User: My target is ribosomal protein S6 from Glaucocystis, and my binder is a nanobody. What chemical problem does the site pose?

Target: MSITTLKKLQNLNDYETVYILKPDLTASSIMEDIQKYQSLLLEKGADKFIIQNRGKCELVNPVNKFTYGVYVQMNYKAEGKIISLLEKALRLNENVLRFLTIKK

Starting nanobody: QVQLVETGGGLVQAGGSLRLSCATSGFTFGLNSKGWYRQAPGKERELVASISSGGSTNYADSVKGRFTISRDNAKNTISLEMNSLKPDDTAVYYCNIRHELLGVFTNWGQGTQVTVSS

The two are predicted to dock like this:
């Protein structure tokens, strides 16, 4: 069995990452952030993306005085080890108020 | 997006009872709590009662002992039994689903009016 065949047998898990963006971002800024995270995951072998901008949602408790945020849901298949890279990127982005990843 | 339909409101005398019902359909958060909220004219919307994904309930102090929240996960319904109603309970009542970890609400429905006459 070749090295290429072994790489094709990698186990991908189903993940859902939700992130909440600042409500005052332009549509283009929102798209840039969405594309950034999708590209990060694509470079690391993720696939089968479904990305939904669910619009503004109300926060139960304000974050930095924001009471609303833009709810983005990203469903994808990926190796578990790349989730830490994604979440590090989300933590460093000042536009991201909150995020959560759930393994499905 | 989720559909939320509140029913069961109406006009009732002080001391009376009502049972509110909320039908939910469509998108829901995986880990969620379900709740009833109310908003009187000129006031902010406030939590009345909630039930966590694990079944734990929480009540506002103003309604403890008088209101009971329940849910039926198989039917996707949330109920609020309201007893010993007071004029101060007059408000539009809304159900909502909240993400337990992210702390966000779903879109809001139209609500159901509860009016308690003295």
């Amino acid at each position: 069995m070749s090295i290429t065949t072994l790489k094709k047998l990698q186990n991908l898990n189903d993940y859902e990452t939700v992130y909440i963006l600042k409500p005052d971002l332009t549509a283009s800024s929102i798209m840039e952030d969405i594309q950034k995270y999708q590209s990060l995951l694509l470079e690391k072998g993720a696939d089968k993306f479904i990305i939904q901008n669910r619009g503004k949602c109300e926060l139960v408790n304000p974050v930095n005085k924001f009471t609303y945020g833009v709810y983005v849901q990203m469903n994808y298949k990926a190796e578990g080890k790349i989730i830490s890279l994604l979440e590090k990127a989300l933590r460093l982005n000042e536009n991201v108020l909150r995020f959560l990843t759930i393994k499905k | 997006q989720v559909q939320l339909v509140e029913t069961g409101g109406g006009l009732v005398q002080a001391g009376g009872s009502l049972r509110l019902s909320c039908a939910t359909s469509g998108f829901t958060f995986g880990l969620n709590s379900k709740g009833w909220y109310r908003q009187a004219p000129g006031k902010e919307r406030e939590l009345v009662a909630s039930i966590s994904s694990g079944g734990s309930t929480n009540y506002a102090d103003s309604v403890k002992g008088r209101f009971t929240i329940s849910r039926d996960n198989a039917k996707n319904t949330i109920s609020l039994e309201m007893n010993s109603l007071k004029p101060d309970d007059t408000a539009v009542y809304y159900c909502n689903i909240r993400h337990e970890l992210l702390g966000v609400f779903t879109n809001w429905g139209q609500g159901t009016q509860v009016t308690v006459s003295s």

Advisor: The site is mostly beta strands, with hydrophobic side chains lying among charged ones. A binder has to cover the greasy surface while leaving polar groups either solvated or hydrogen bonded. All structures and binding outcomes here are computed predictions, not measurements. Numbering runs sequentially along each chain, without an antibody scheme.

User: Evaluate the effect of F27I on affinity.

Advisor: F27 is in the binder's CDR1 loop and has no assignable contacts, because the starting design has no reliable placement on the target. Predicted affinity decreases. The mutant is also unplaced, so contacts cannot explain why.

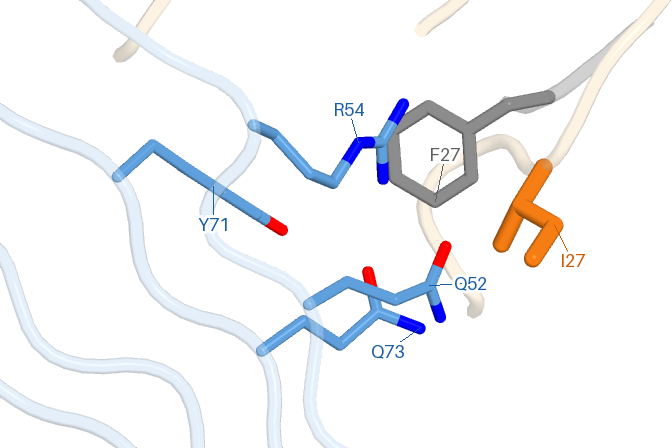
F27I, with the old side chain gray, the new one orange, and target Q52, R54, Y71 and Q73 blue. Here and below, any dashes link polar atoms that lie close in one sampled model; some don't hold up in repeat predictions, and the text doesn't count them.

User: Would ordering F29Y give me a better binder?

Advisor: F29, also in CDR1, has no known partner. Expect an equivalent binder. The added hydroxyl leaves the docking uncertain, and the starting design stays.

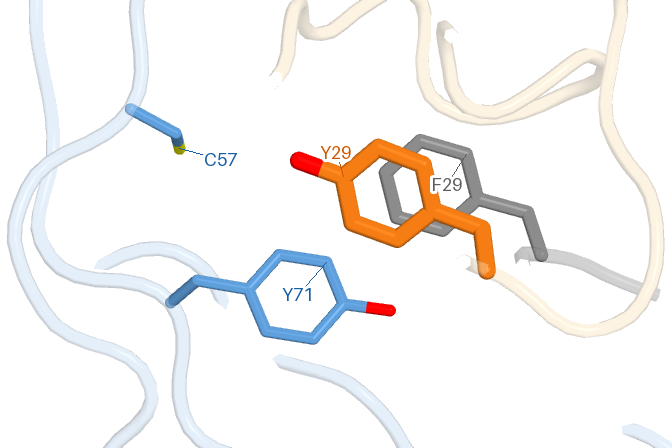
F29Y with target C57 and Y71.

User: Thinking about R98G for the binder. Worth it?

Advisor: The binder's R98 is in CDR3, its contacts undefined. Probably not; binding is predicted to fall. Glycine may loosen the loop, but there is no dependable complex to check that against.

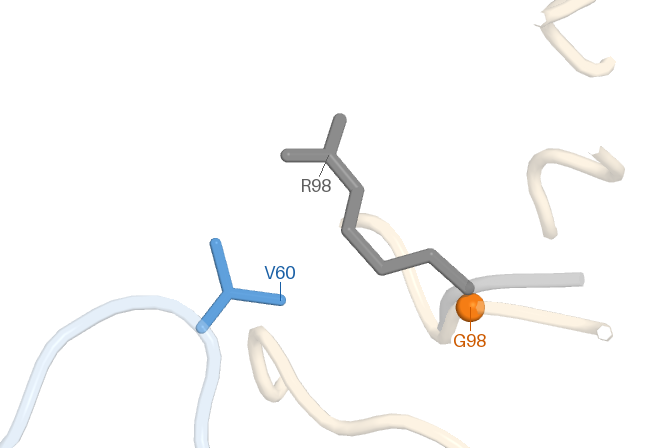
Binder R98G with target V60.

User: Should F29L be avoided?

Advisor: This swaps the unplaced CDR1 ring for a branched aliphatic group. Yes, predicted binding drops. Neither version docks convincingly, so the cause is unclear.

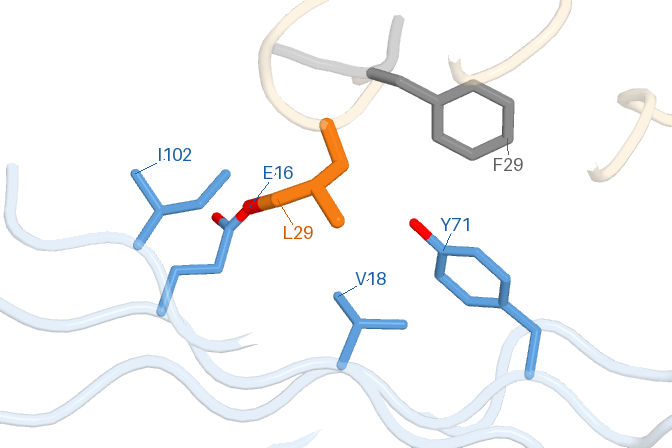
F29L with target E16, V18, Y71 and I102.

User: Evaluate the effect of L102V.

Advisor: The binder's L102 is in CDR3, with no established contacts. There is no discernible effect on computed affinity. Placement remains unresolved, so this says little about which side chain fits.

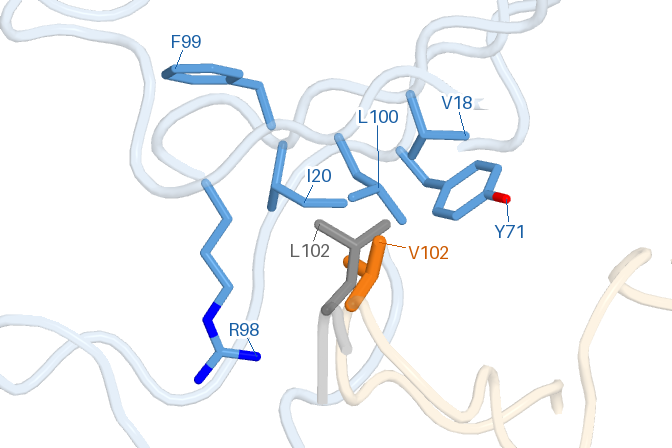
L102V with target V18, I20, Y71, R98, F99 and L100.

User: Would ordering R98T improve on what I have?

Advisor: This replaces the same CDR3 arginine, still without known partners. No, the prediction is an equivalent binder, again without a settled position. Since threonine is tolerated, lost charge alone probably doesn't explain the glycine result. The starting design remains the best so far.

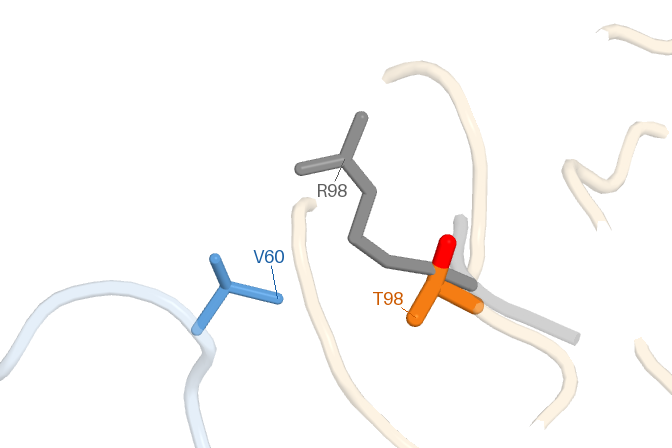
Binder R98T with target V60.

User: Thinking about F29G, G30S and N107V together. Worth it?

Advisor: F29 and G30 in CDR1 and N107 in CDR3 all lack defined contacts. Probably, yes: a large gain in binding is predicted, making this the best design so far.

The nanobody now has a definite placement. Its S30 hydrogen bonds to target E16 through both backbone and side chain, G29 grazes target E16 and Q73, and V107 makes no consistent contact. Removing the ring and shifting the glycine may let CDR1 settle against the target, but no single edit can take the credit.

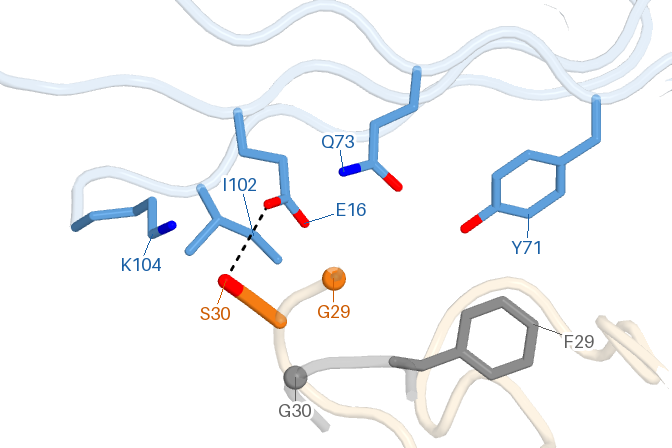
G30S and F29G with target E16, Y71, Q73, I102 and K104.

User: Should L102G be avoided?

Advisor: The binder's L102 now rests against target V18, F99 and L100, with a backbone hydrogen bond to target R98. Yes, modelled binding drops sharply, and the docking becomes unreliable. Leucine probably anchors CDR3 by burying hydrophobic surface, which glycine cannot do, so it stays.

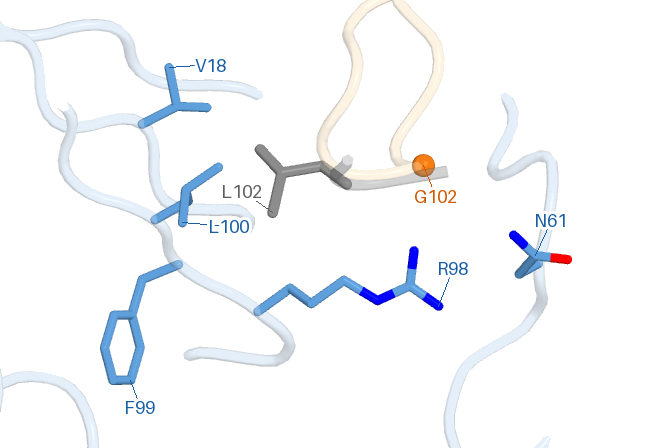
L102G with target V18, R98, F99 and L100.

User: Evaluate the effect of F27Y.

Advisor: F27 now lies against target R54. Predicted affinity is essentially unchanged. Y27 hydrogen bonds to target E16 and K104 and, through its backbone, to R54. However, binder T28, S30 and W108 each lose a hydrogen bond, to target Q73, E16 and E58 respectively. Gains and losses plausibly cancel, and F27 is kept.

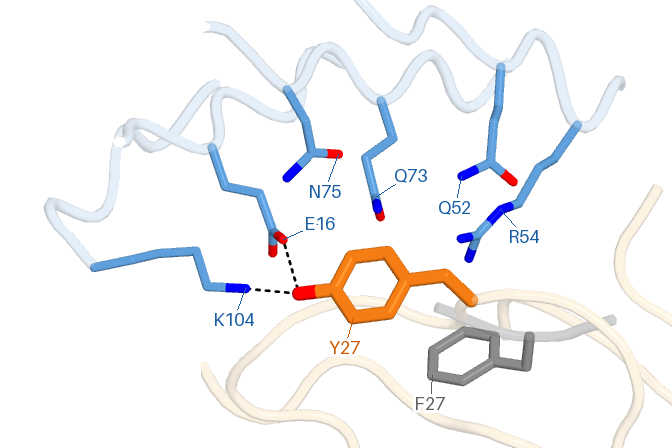
F27Y with target E16, R54, Q73 and K104.

User: Would ordering S30P give me a better binder?

Advisor: S30 holds target E16 through backbone and side chain. No, a far worse binder is predicted, with no trustworthy placement. Proline has neither an amide hydrogen nor a hydroxyl to offer the carboxylate, and it may also distort the loop. Serine stays.

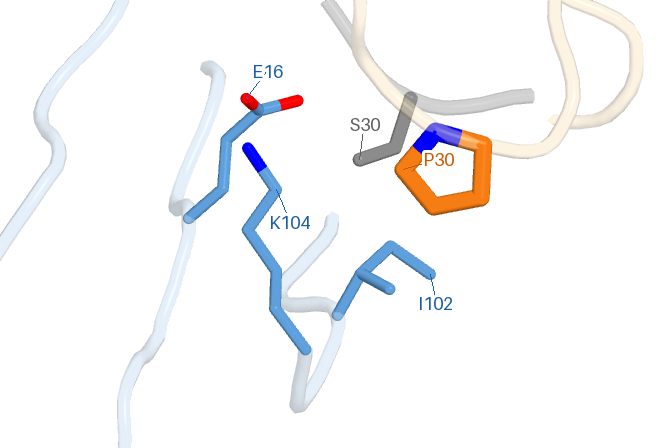
S30P with target E16, I102 and K104.

User: Thinking about F105H. Worth it?

Advisor: F105, in CDR3, pairs backbone to backbone with target E58 and leans on E58 and V60. Probably, yes; a gain in binding is predicted, and the edit is carried forward.

H105 keeps those contacts, while binder T28 loses its backbone bond to target R54 and binder R45 its salt bridge to target E58. A polar ring may suit the neighbouring glutamate better, though the contacts alone don't explain the gain.

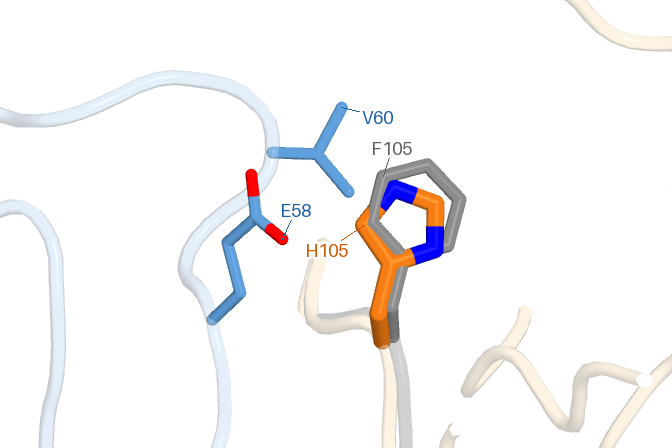
F105H with target E58 and V60.

User: Should G29R be avoided?

Advisor: G29 only brushes target E16, R54 and Q73. Yes, computed binding falls steeply, and the mutant has no clear docking position. Arginine might seem a good partner for target E16, but there may be no room for it, or the loop may need backbone angles that favor glycine. G29 stays.

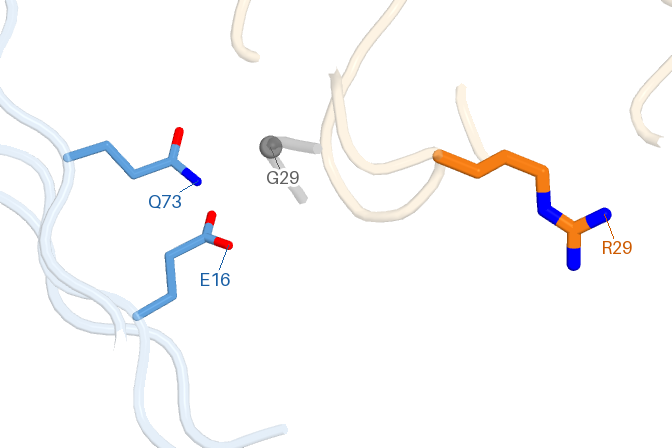
G29R laid onto the earlier design's pose, with target E16 and Q73.

User: Evaluate the effect of N32L.

Advisor: N32, in CDR1, makes glancing contact with target Y71. Predicted affinity increases, and this becomes the best design so far. L32 touches that tyrosine just as lightly, but binder T28 regains its backbone bond to target R54. The benefit may therefore be indirect, through the shape of the loop.

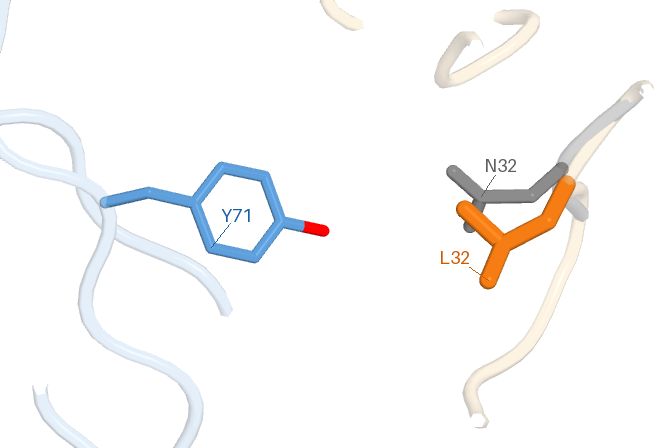
N32L with target Y71.

User: Would ordering G29N give me a better binder?

Advisor: G29 sits just within reach of target E16 and Q73. No, expect a much worse binder, so glycine is kept. The defined placement disappears, as it does with arginine. Because asparagine is smaller and neutral, this suggests a need for glycine's minimal size or flexibility, more than a problem with charge.

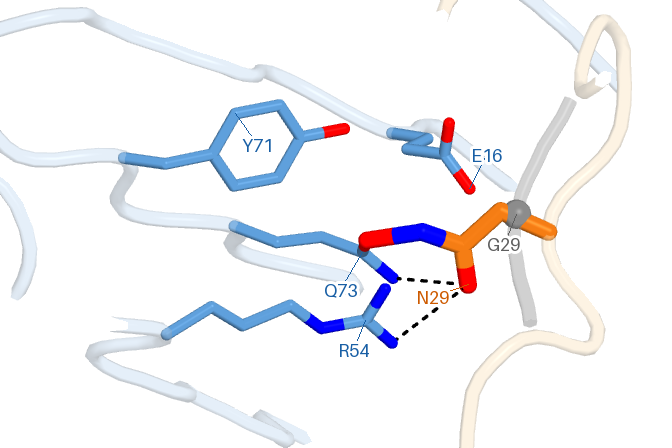
G29N with target E16, R54, Y71 and Q73.

User: Thinking about L31H. Worth it?

Advisor: L31, in CDR1, presses against target I102. Probably, yes. Binding is predicted to improve, and the edit joins the best design so far. H31 meets the same isoleucine, so the contacts offer no clear reason. Histidine may preserve the packing while tolerating partial exposure to water better.

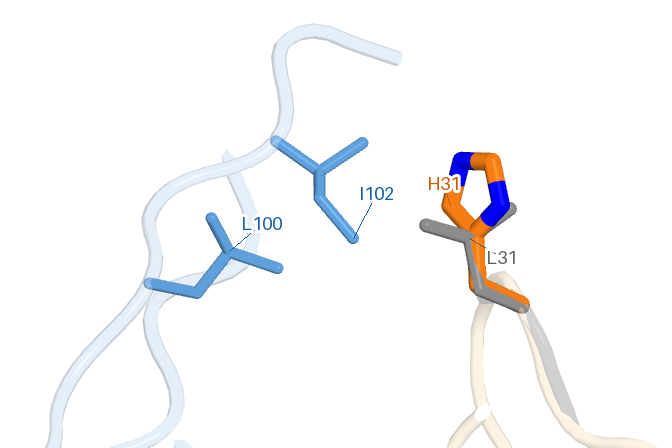
L31H with target L100 and I102.

User: Should the combination of H31L, L102A and H105Y be avoided?

Advisor: Binder H31 touches target I102. Binder L102 covers target V18, R98, F99 and L100 and bonds to that arginine through its backbone, while H105 lies against target E58 and pairs with its backbone. Yes, predicted binding drops heavily, and none of these edits is kept.

L31 still touches target I102, and Y105 keeps the E58 contacts and adds target V60. A102 retains the backbone bond but loses all the packing. Elsewhere, binder R98 gains contact with target V60, but binder Q1 leaves target K56, and V2 and T28 each lose a hydrogen bond to target R54. The missing leucine is a likely cause, given L102G, though H31L also reverses a predicted gain and H105Y is not tested alone.

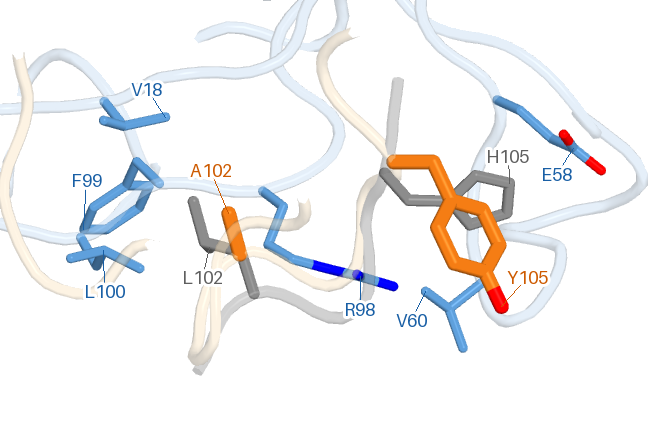
L102A and H105Y with target V18, E58, V60, R98, F99 and L100.

User: Which design is best overall, and what does this target want?

Advisor: The best carries F29G, G30S, L31H, N32L, F105H and N107V. It is predicted to bind far better than the start, with a confidently modelled interface.

Final nanobody: QVQLVETGGGLVQAGGSLRLSCATSGFTGSHLSKGWYRQAPGKERELVASISSGGSTNYADSVKGRFTISRDNAKNTISLEMNSLKPDDTAVYYCNIRHELLGVHTVWGQGTQVTVSS

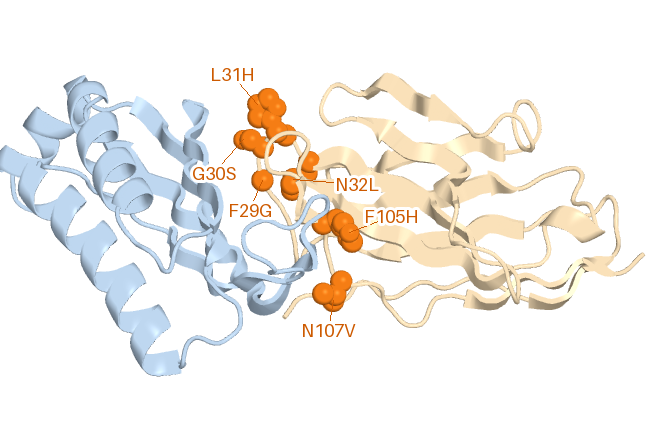
The final complex, with the target pale blue, the binder pale orange, and side chains that differ from the start as orange spheres.

The predictions favor a CDR3 that lays aliphatic side chains over the target's strands. Binder L102 covers the patch around target V18, F99 and L100, helped by L101 on target L100. Binder V104 meets target I20, C57, L59 and Y71, and V107 now reaches target K56, C57 and Y68. Binder G103 and H105 pair with the backbone of target V60 and E58, with histidine preferred to phenylalanine at 105.

In CDR1, they favor an aromatic ring at 27 against target R54 and Y71, glycine at 29, and hydrogen bonds from T28 to target R54 and Q73 and from the S30 backbone to target E16. Histidine at 31 and leucine at 32 help for less clear reasons. At the binder's N terminus, Q1 rests on target K56 and V2 pairs with the backbone of target R54.

They most strongly disfavor adding a side chain at binder position 29, placing proline at 30, and stripping away the hydrophobic bulk at 102.